The target is GTP pyrophosphokinase from the Terrabacteria group, possibly a single domain of it.

Target sequence: MINTKLTRKAMVIAYNAHMGQFDKASVPYIYHPIHIAEEMDDEVSCIVALLHDVVEDTSVTFTDLEKEFPKEVIEALKLLTHGDGVNYMEYIENIKSNEIATKVKIGDLKHNMDTSRLDIITDEDLIRKEKYKRSLEILES

Starting nanobody, numbered sequentially along the chain: QVQLVESGGALVQPGGSLRLSCAASGFTVFNNVMRWYRQAPGKEREWVAGMKPRNGKTSYEDSVKGRFTISRDDARNTVYLQMNSLKPEDTAVYYCNVRLLEHYWGQGTQVTVSS

Folding the sequences together gives this model.
Amino acid sequence: MINTKLTRKAMVIAYNAHMGQFDKASVPYIYHPIHIAEEMDDEVSCIVALLHDVVEDTSVTFTDLEKEFPKEVIEALKLLTHGDGVNYMEYIENIKSNEIATKVKIGDLKHNMDTSRLDIITDEDLIRKEKYKRSLEILES
Amino acid sequence: QVQLVESGGALVQPGGSLRLSCAASGFTVFNNVMRWYRQAPGKEREWVAGMKPRNGKTSYEDSVKGRFTISRDDARNTVYLQMNSLKPEDTAVYYCNVRLLEHYWGQGTQVTVSS
Repeated sequence: MINTKLTRKAMVIAYNAHMGQFDKASVPYIYHPIHIAEEMDDEVSCIVALLHDVVEDTSVTFTDLEKEFPKEVIEALKLLTHGDGVNYMEYIENIKSNEIATKVKIGDLKHNMDTSRLDIITDEDLIRKEKYKRSLEILES
Repeated sequence: QVQLVESGGALVQPGGSLRLSCAASGFTVFNNVMRWYRQAPGKEREWVAGMKPRNGKTSYEDSVKGRFTISRDDARNTVYLQMNSLKPEDTAVYYCNVRLLEHYWGQGTQVTVSS
């Protein structure tokens, strides 16, 4: 992972915010944003990857993050945060407007589609994987 | 194993009240964003209410604000939806939801507001 003052700050914030959260396979949730961040090739994309679920899945707010990170980071995070009641495919289309958000979301979708992380693969897991394949086609087009 | 079990759905008259429960296991409601959704026949599943982890900050869909209240009991690992002033348009299957990378759903509980 790219190691800067800001990426370390993002790591600490993400770690504390996701503390006590686990994925469907009982792995600490923080592994997910770290995995994506390790695939990023610049500081801003790494920060955005680390923080991409923090507002959606924790009590941390954009107001909290605006105090610590540049506007470029905040813009990408706002696009990556799926608001309650927002249509999912519309959310994916809006991400296309931002190169950093797109790169991070592609990594997010690929990690989420990795069914080898699951002990048991359900029909619902396979249906969800199809939605993510469609989302990738939109973002990689 | 993650499980969500909704209960408390019933047939009620317009203007009535009902309290739904969601018993959670395999994760803690205190540490996760907990949500209620509903799905009426022939419609898309729609978000109703949410509660943020730890501080318990709540949010509501506009049509239920002031009538519905989401709450949780951390000791019982259970989330509630108190529904007051029920209307026929509230008729739906109600689902509890948590996101653990992916959205996870219970089987739902039927609420019918009688005509």

All structures here are computed, so every effect on binding is a prediction rather than a measurement.

## Design 1: V33K

The binder's V33, in CDR1, packs against target D57. The V33K variant's engagement with the target likely fades. The lysine forms a salt bridge with target D84 but gives up the D57 contact, which suggests that compact packing is worth more here than an extra charge pair. The starting design remains the parent.

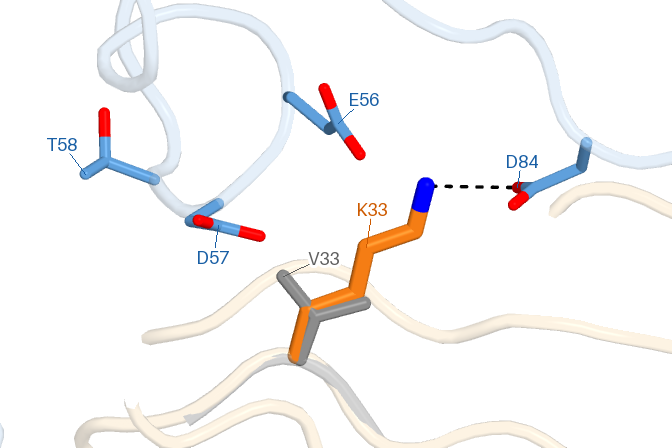
V33K with target E56, D57, T58 and D84, showing the old side chain in gray, the new one in orange and the target residues in blue. Dashes in these pictures mark polar contacts in a single prediction; a bond that most other predictions lack is treated as absent in the text.

## Design 2: R35H/R54M

The binder's R35 forms a salt bridge with target D84, while R54 in CDR2 hydrogen-bonds to the backbone of target N16 and M19. The verdict on R35H/R54M is a large predicted loss. The model cannot place this binder reliably. Histidine is shorter than arginine and mostly uncharged, and methionine's side chain donates no hydrogen bonds, so either edit could be responsible.

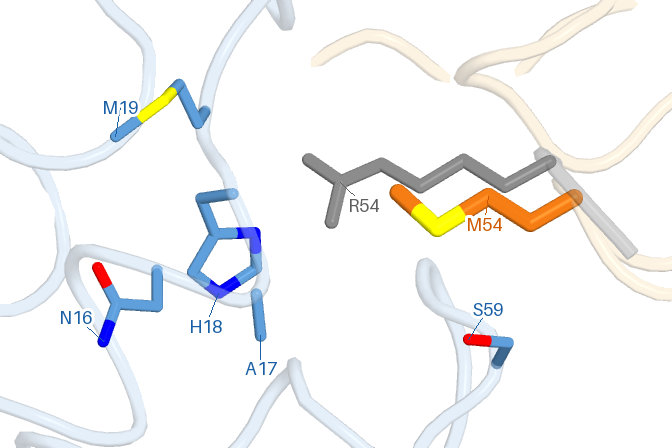
R54M with target N16, A17, H18, M19 and S59.

## Design 3: R35N

Consider R35N, which alters only the binder's salt-bridge partner for target D84. Relative to the parent, predicted affinity is sharply lowered. No dependable pose emerges. Asparagine has neither the reach nor the charge of arginine, and both probably matter for meeting this aspartate.

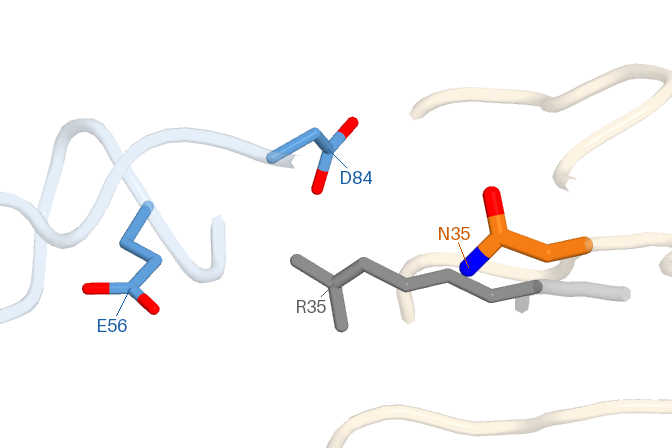
R35N with target E56 and D84.

## Design 4: N31Y

In CDR1, the binder's N31 rests on target G20 and makes a backbone hydrogen bond with Q21. The modeled effect of N31Y on binding is roughly neutral. Tyrosine keeps both contacts, although binder R54 loses its bond to target N16. A backbone bond depends little on the side chain, which may explain the tolerance for a ring. The parent is retained.

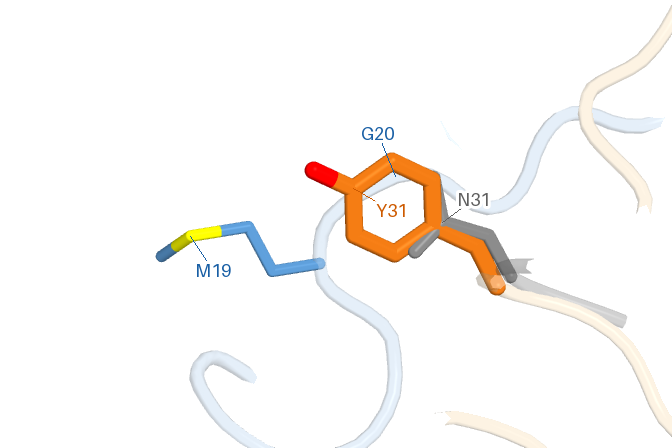
N31Y with target M19 and G20.

## Design 5: N32K/R99Q

The binder's N32 only grazes target Q21, whereas R99 in CDR3 forms salt bridges with target D53, E56 and D57. With N32K/R99Q, the binder's predicted hold on the target loosens greatly. The pose becomes too uncertain to read. Removing the positive charge from that acidic cluster is a plausible cause, but the lysine at 32 may also contribute.

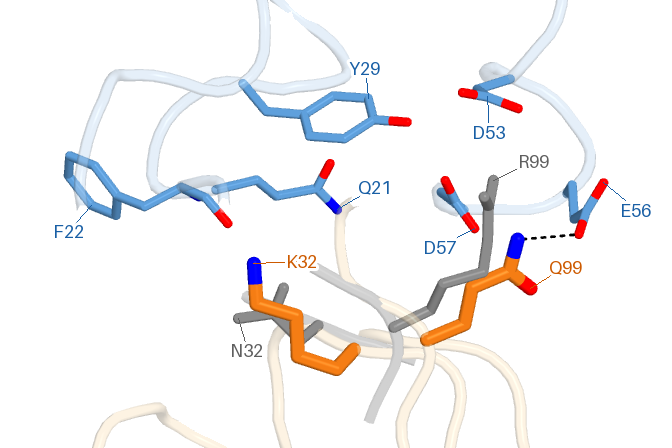
R99Q and N32K with target Q21, F22, Y29, D53, E56 and D57.

## Design 6: N55R/L100F

The binder's N55 in CDR2 brushes target S59, and L100 in CDR3 packs against target D23. The N55R/L100F variant's engagement with the target likely fades steeply. Modeling finds no convincing arrangement of the complex. Both replacements are larger and could crowd the interface, though their effects cannot be separated.

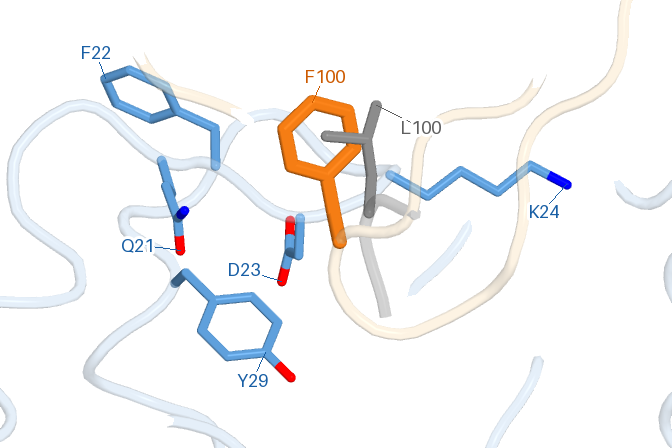
L100F with target Q21, F22, D23, K24 and Y29.

## Design 7: R35Q/R54K

These edits change the binder arginines that pair with target D84 and with the backbone of target N16 and M19. The verdict on R35Q/R54K is a predicted loss.

Q35 hardly reaches D84, and K54 keeps only the M19 bond. Binder K52 and R99 gain bonds to the backbone of target E56, but R99 loses its salt bridge with D53. The missing charge at 35 probably counts, as may lysine's inability to span several acceptors as arginine does.

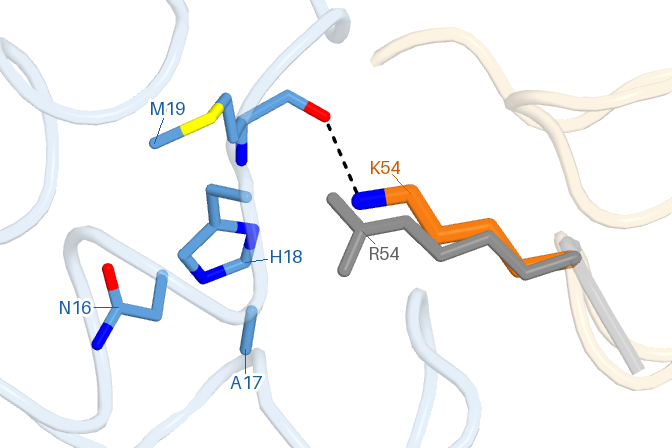
R54K with target N16, A17, H18 and M19.

## Design 8: K52R/L101Y

Consider K52R/L101Y. The binder's K52 hydrogen-bonds to the backbone of target V55 and T58, and L101 packs against target D23, Y29 and H32. Relative to the parent, predicted affinity is lowered.

R52 preserves the backbone bonds. Y101 keeps the leucine's contacts, adds packing on target N112 and R117, and hydrogen-bonds to R117 and the backbone of H111 and N112. These richer contacts do not explain the decline, and neither edit can be singled out.

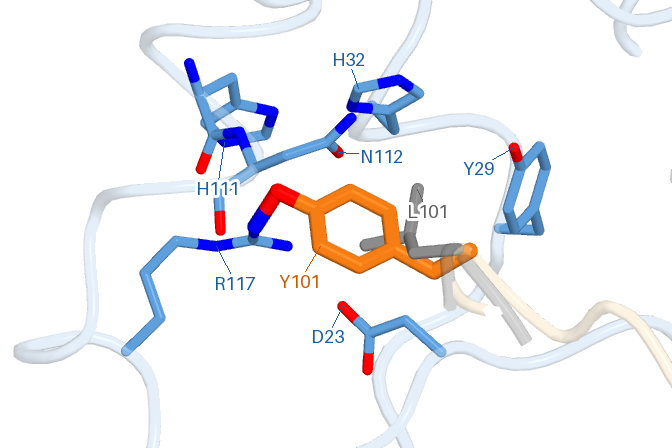
L101Y with target D23, Y29, H32, H111, N112 and R117.

## Design 9: N32K

This edit replaces only the binder's N32, which lies in slight contact with target Q21. The predicted effect of N32K on binding is strongly detrimental. No reliable pose is found. So light a contact hardly accounts for this, and asparagine may instead support the shape of CDR1. Because N32K is this damaging alone, design 5 cannot establish the cost of R99Q.

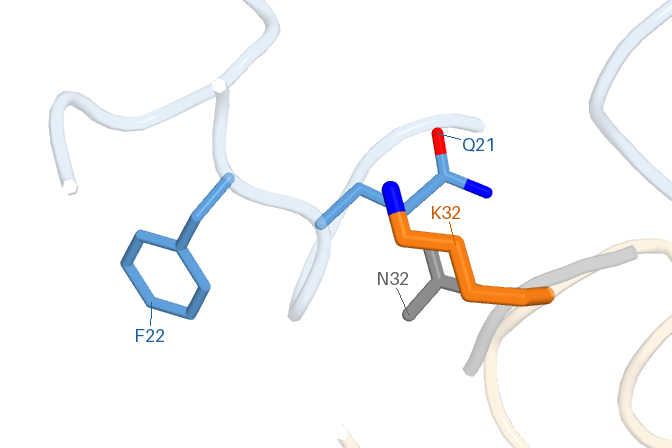
N32K with target Q21 and F22.

## Design 10: N32I/R35N

In the parent, N32 skirts target Q21 and R35 pairs with target D84. With N32I/R35N, the modeled hold on the target loosens markedly. The binder's placement is again uncertain. R35N alone has a similar effect, so the result shows only that isoleucine at 32 does not rescue it.

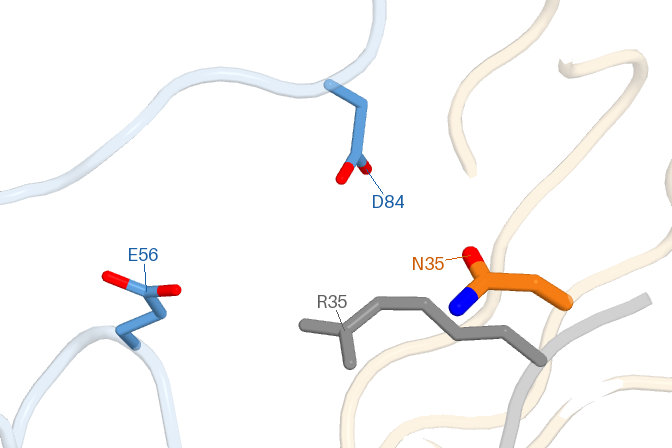
R35N with target E56 and D84.

## Design 11: N31D/P53D

The binder's N31 contacts target G20 and Q21, and P53 in CDR2 packs against target T58. The N31D/P53D variant's engagement with the target likely falls off sharply. The model settles on no trustworthy pose. Added negative charge may be repelled by the acidic patch around target D57, and losing proline may relax CDR2, but neither edit is tested alone.

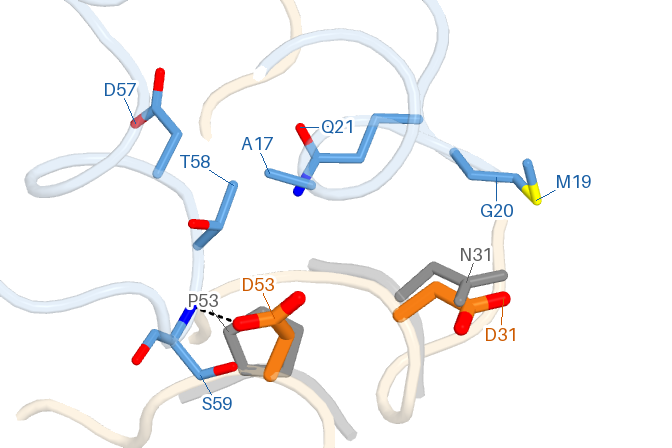
P53D and N31D with target A17, M19, G20, Q21, D57, T58 and S59.

## Design 12: N31H/R99K

The binder's N31 lies against target G20 and Q21, and R99 bridges target D53, E56 and D57. The verdict on N31H/R99K is a predicted gain.

H31 keeps the asparagine's contacts and adds a hydrogen bond to the backbone of target M19. K99 keeps the salt bridges and also packs against D57. Each edit preserves an interaction while adding to it, so either or both may supply the benefit. This design becomes the parent.

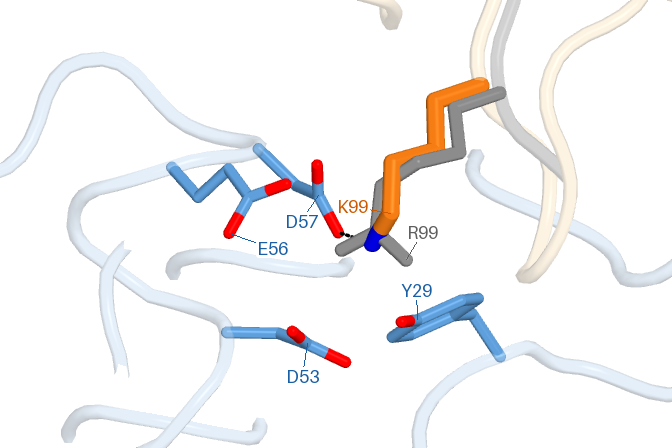
R99K with target Y29, D53, E56 and D57.

## Design 13: E102D

Consider E102D in CDR3, where the parent's glutamate packs against target R128 and forms a salt bridge with it. Predicted affinity is neither appreciably raised nor lowered. Aspartate keeps these interactions and adds packing and a hydrogen bond with target Y132. Either acid appears able to serve this arginine, and the parent keeps E102.

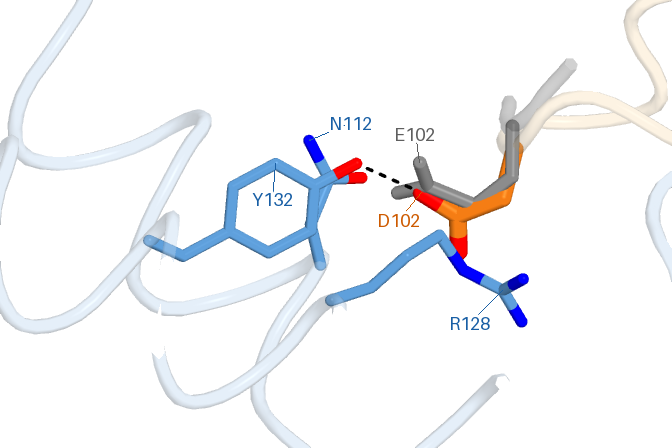
E102D with target N112, R128 and Y132.

## Design 14: L101N

The binder's L101 packs against target D23, Y29 and H32. The computed effect of L101N on binding is about neutral. Asparagine retains only Y29, and neighboring L100 loses its contact with target D23. That so much packing can go suggests that it contributes little. The edit is not carried forward.

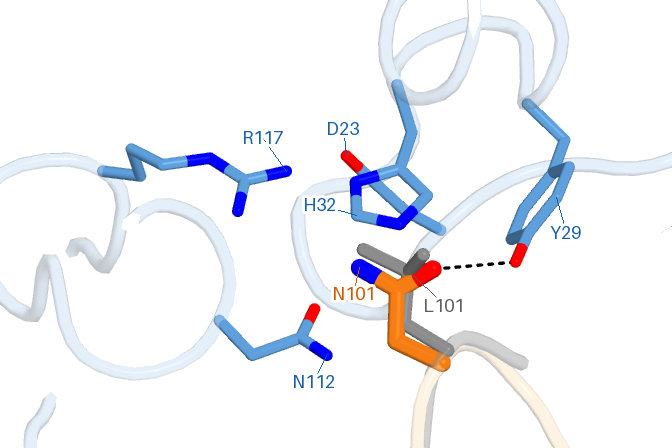
L101N with target D23, Y29, H32, N112 and R117.

## Design 15: V33Q/L100F

The binder's V33 sits against target D57, and L100 against target D23. With V33Q/L100F, the predicted hold on the target loosens considerably.

Q33 still packs on D57, while F100 contacts target F22 and D23 and makes a backbone hydrogen bond with Y29. These contacts offer no clear reason for the loss. Both designs containing L100F fare much worse, which casts suspicion on the ring, but each carries another edit.

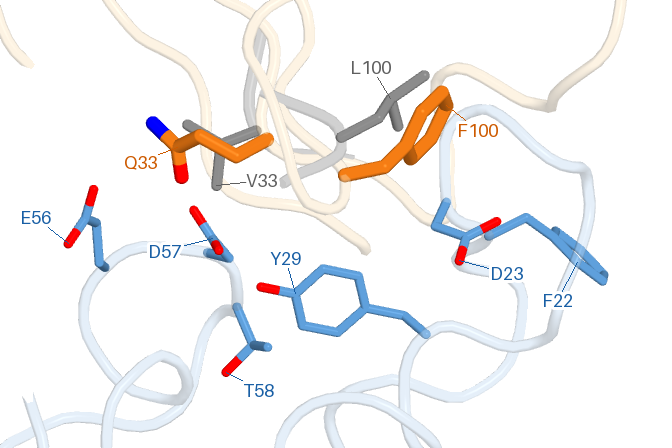
L100F and V33Q with target F22, D23, Y29, E56, D57 and T58.

## Design 16: R54G

The binder's R54 hydrogen-bonds to the backbone of target N16 and M19. The R54G variant's engagement with the target likely weakens. Glycine makes no lasting contact. This isolated edit suggests that arginine's long, hydrogen-donating side chain is useful here, in keeping with the losses in the designs carrying methionine or lysine.

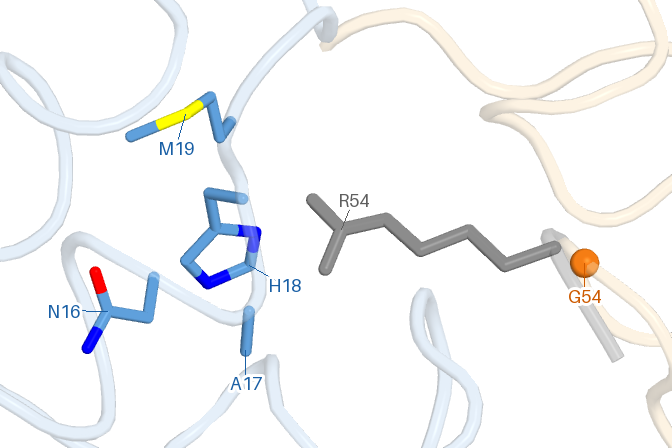
R54G with target N16, A17, H18 and M19.

## Design 17: H103G

The binder's H103, in CDR3, has no persistent contact with the target. The verdict on H103G is a predicted gain.

Glycine only skims target E124 and R128, but contacts shift elsewhere. Binder L100 trades target D23 for Q21 and Y29, and K52 gains a bond to the backbone of target E56. Meanwhile K99 loses target D53, and L101 leaves Y29. Glycine's flexibility may let CDR3 settle into a better fit. The edit is kept.

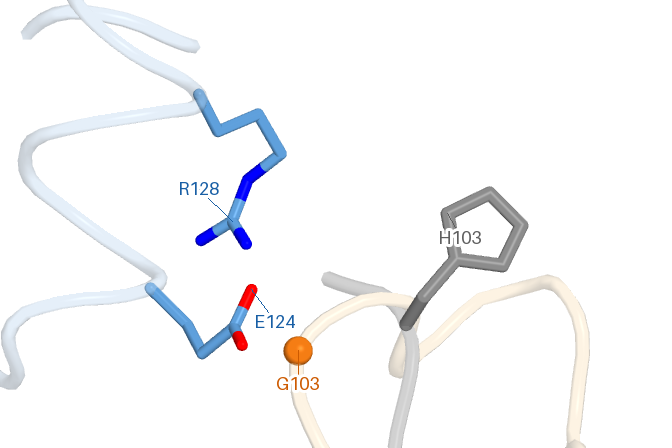
H103G with target E124 and R128, with the old binder laid onto the new pose.

## What the target asks of a binder

The best design carries N31H/R99K/H103G. It is predicted to bind far better than the starting nanobody, with moderate confidence in the modeled interface.

Final sequence: QVQLVESGGALVQPGGSLRLSCAASGFTVFHNVMRWYRQAPGKEREWVAGMKPRNGKTSYEDSVKGRFTISRDDARNTVYLQMNSLKPEDTAVYYCNVKLLEGYWGQGTQVTVSS

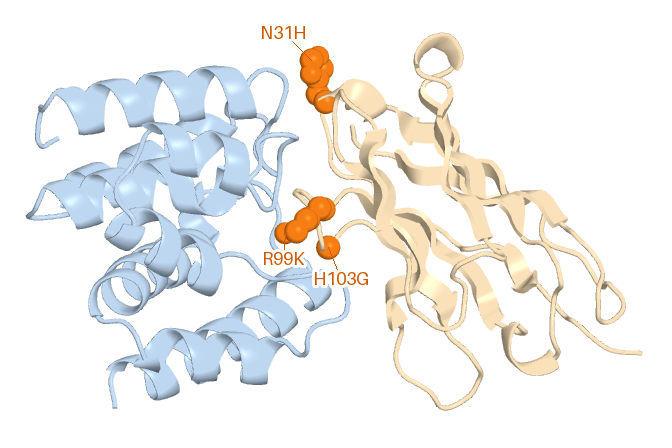
The whole final complex, with the target in pale blue, the binder in pale orange and the N31H/R99K/H103G side chains as orange spheres.

The predictions favor positive charges and hydrogen-bond donors aimed at the target's acidic loop and exposed backbone. In the final model, binder K99 pairs with target E56 and D57, K52 bonds to the backbone of V55, E56 and T58, and R54 bonds to the backbone of N16, A17 and M19.

Modest side chains supply the surrounding packing: binder H31 on target G20, V33 and P53 on D57, and L100 on Q21, Y29 and D57. Glycine is favored at binder position 103, probably for loop shape, while 101 tolerates asparagine and 102 accepts either acid.

The predictions also favor keeping binder N32 and R35. The reason is not evident in the final contacts, where target D84 meets binder W47 and S59 and the R35 salt bridge no longer appears. Lysine at 32 or 33, asparagine at 35 and glycine at 54 are each disfavored alone. Phenylalanine at 100 and aspartates at 31 and 53 are suspect only from combined edits. Extra contacts by themselves are a poor guide to predicted affinity for this target.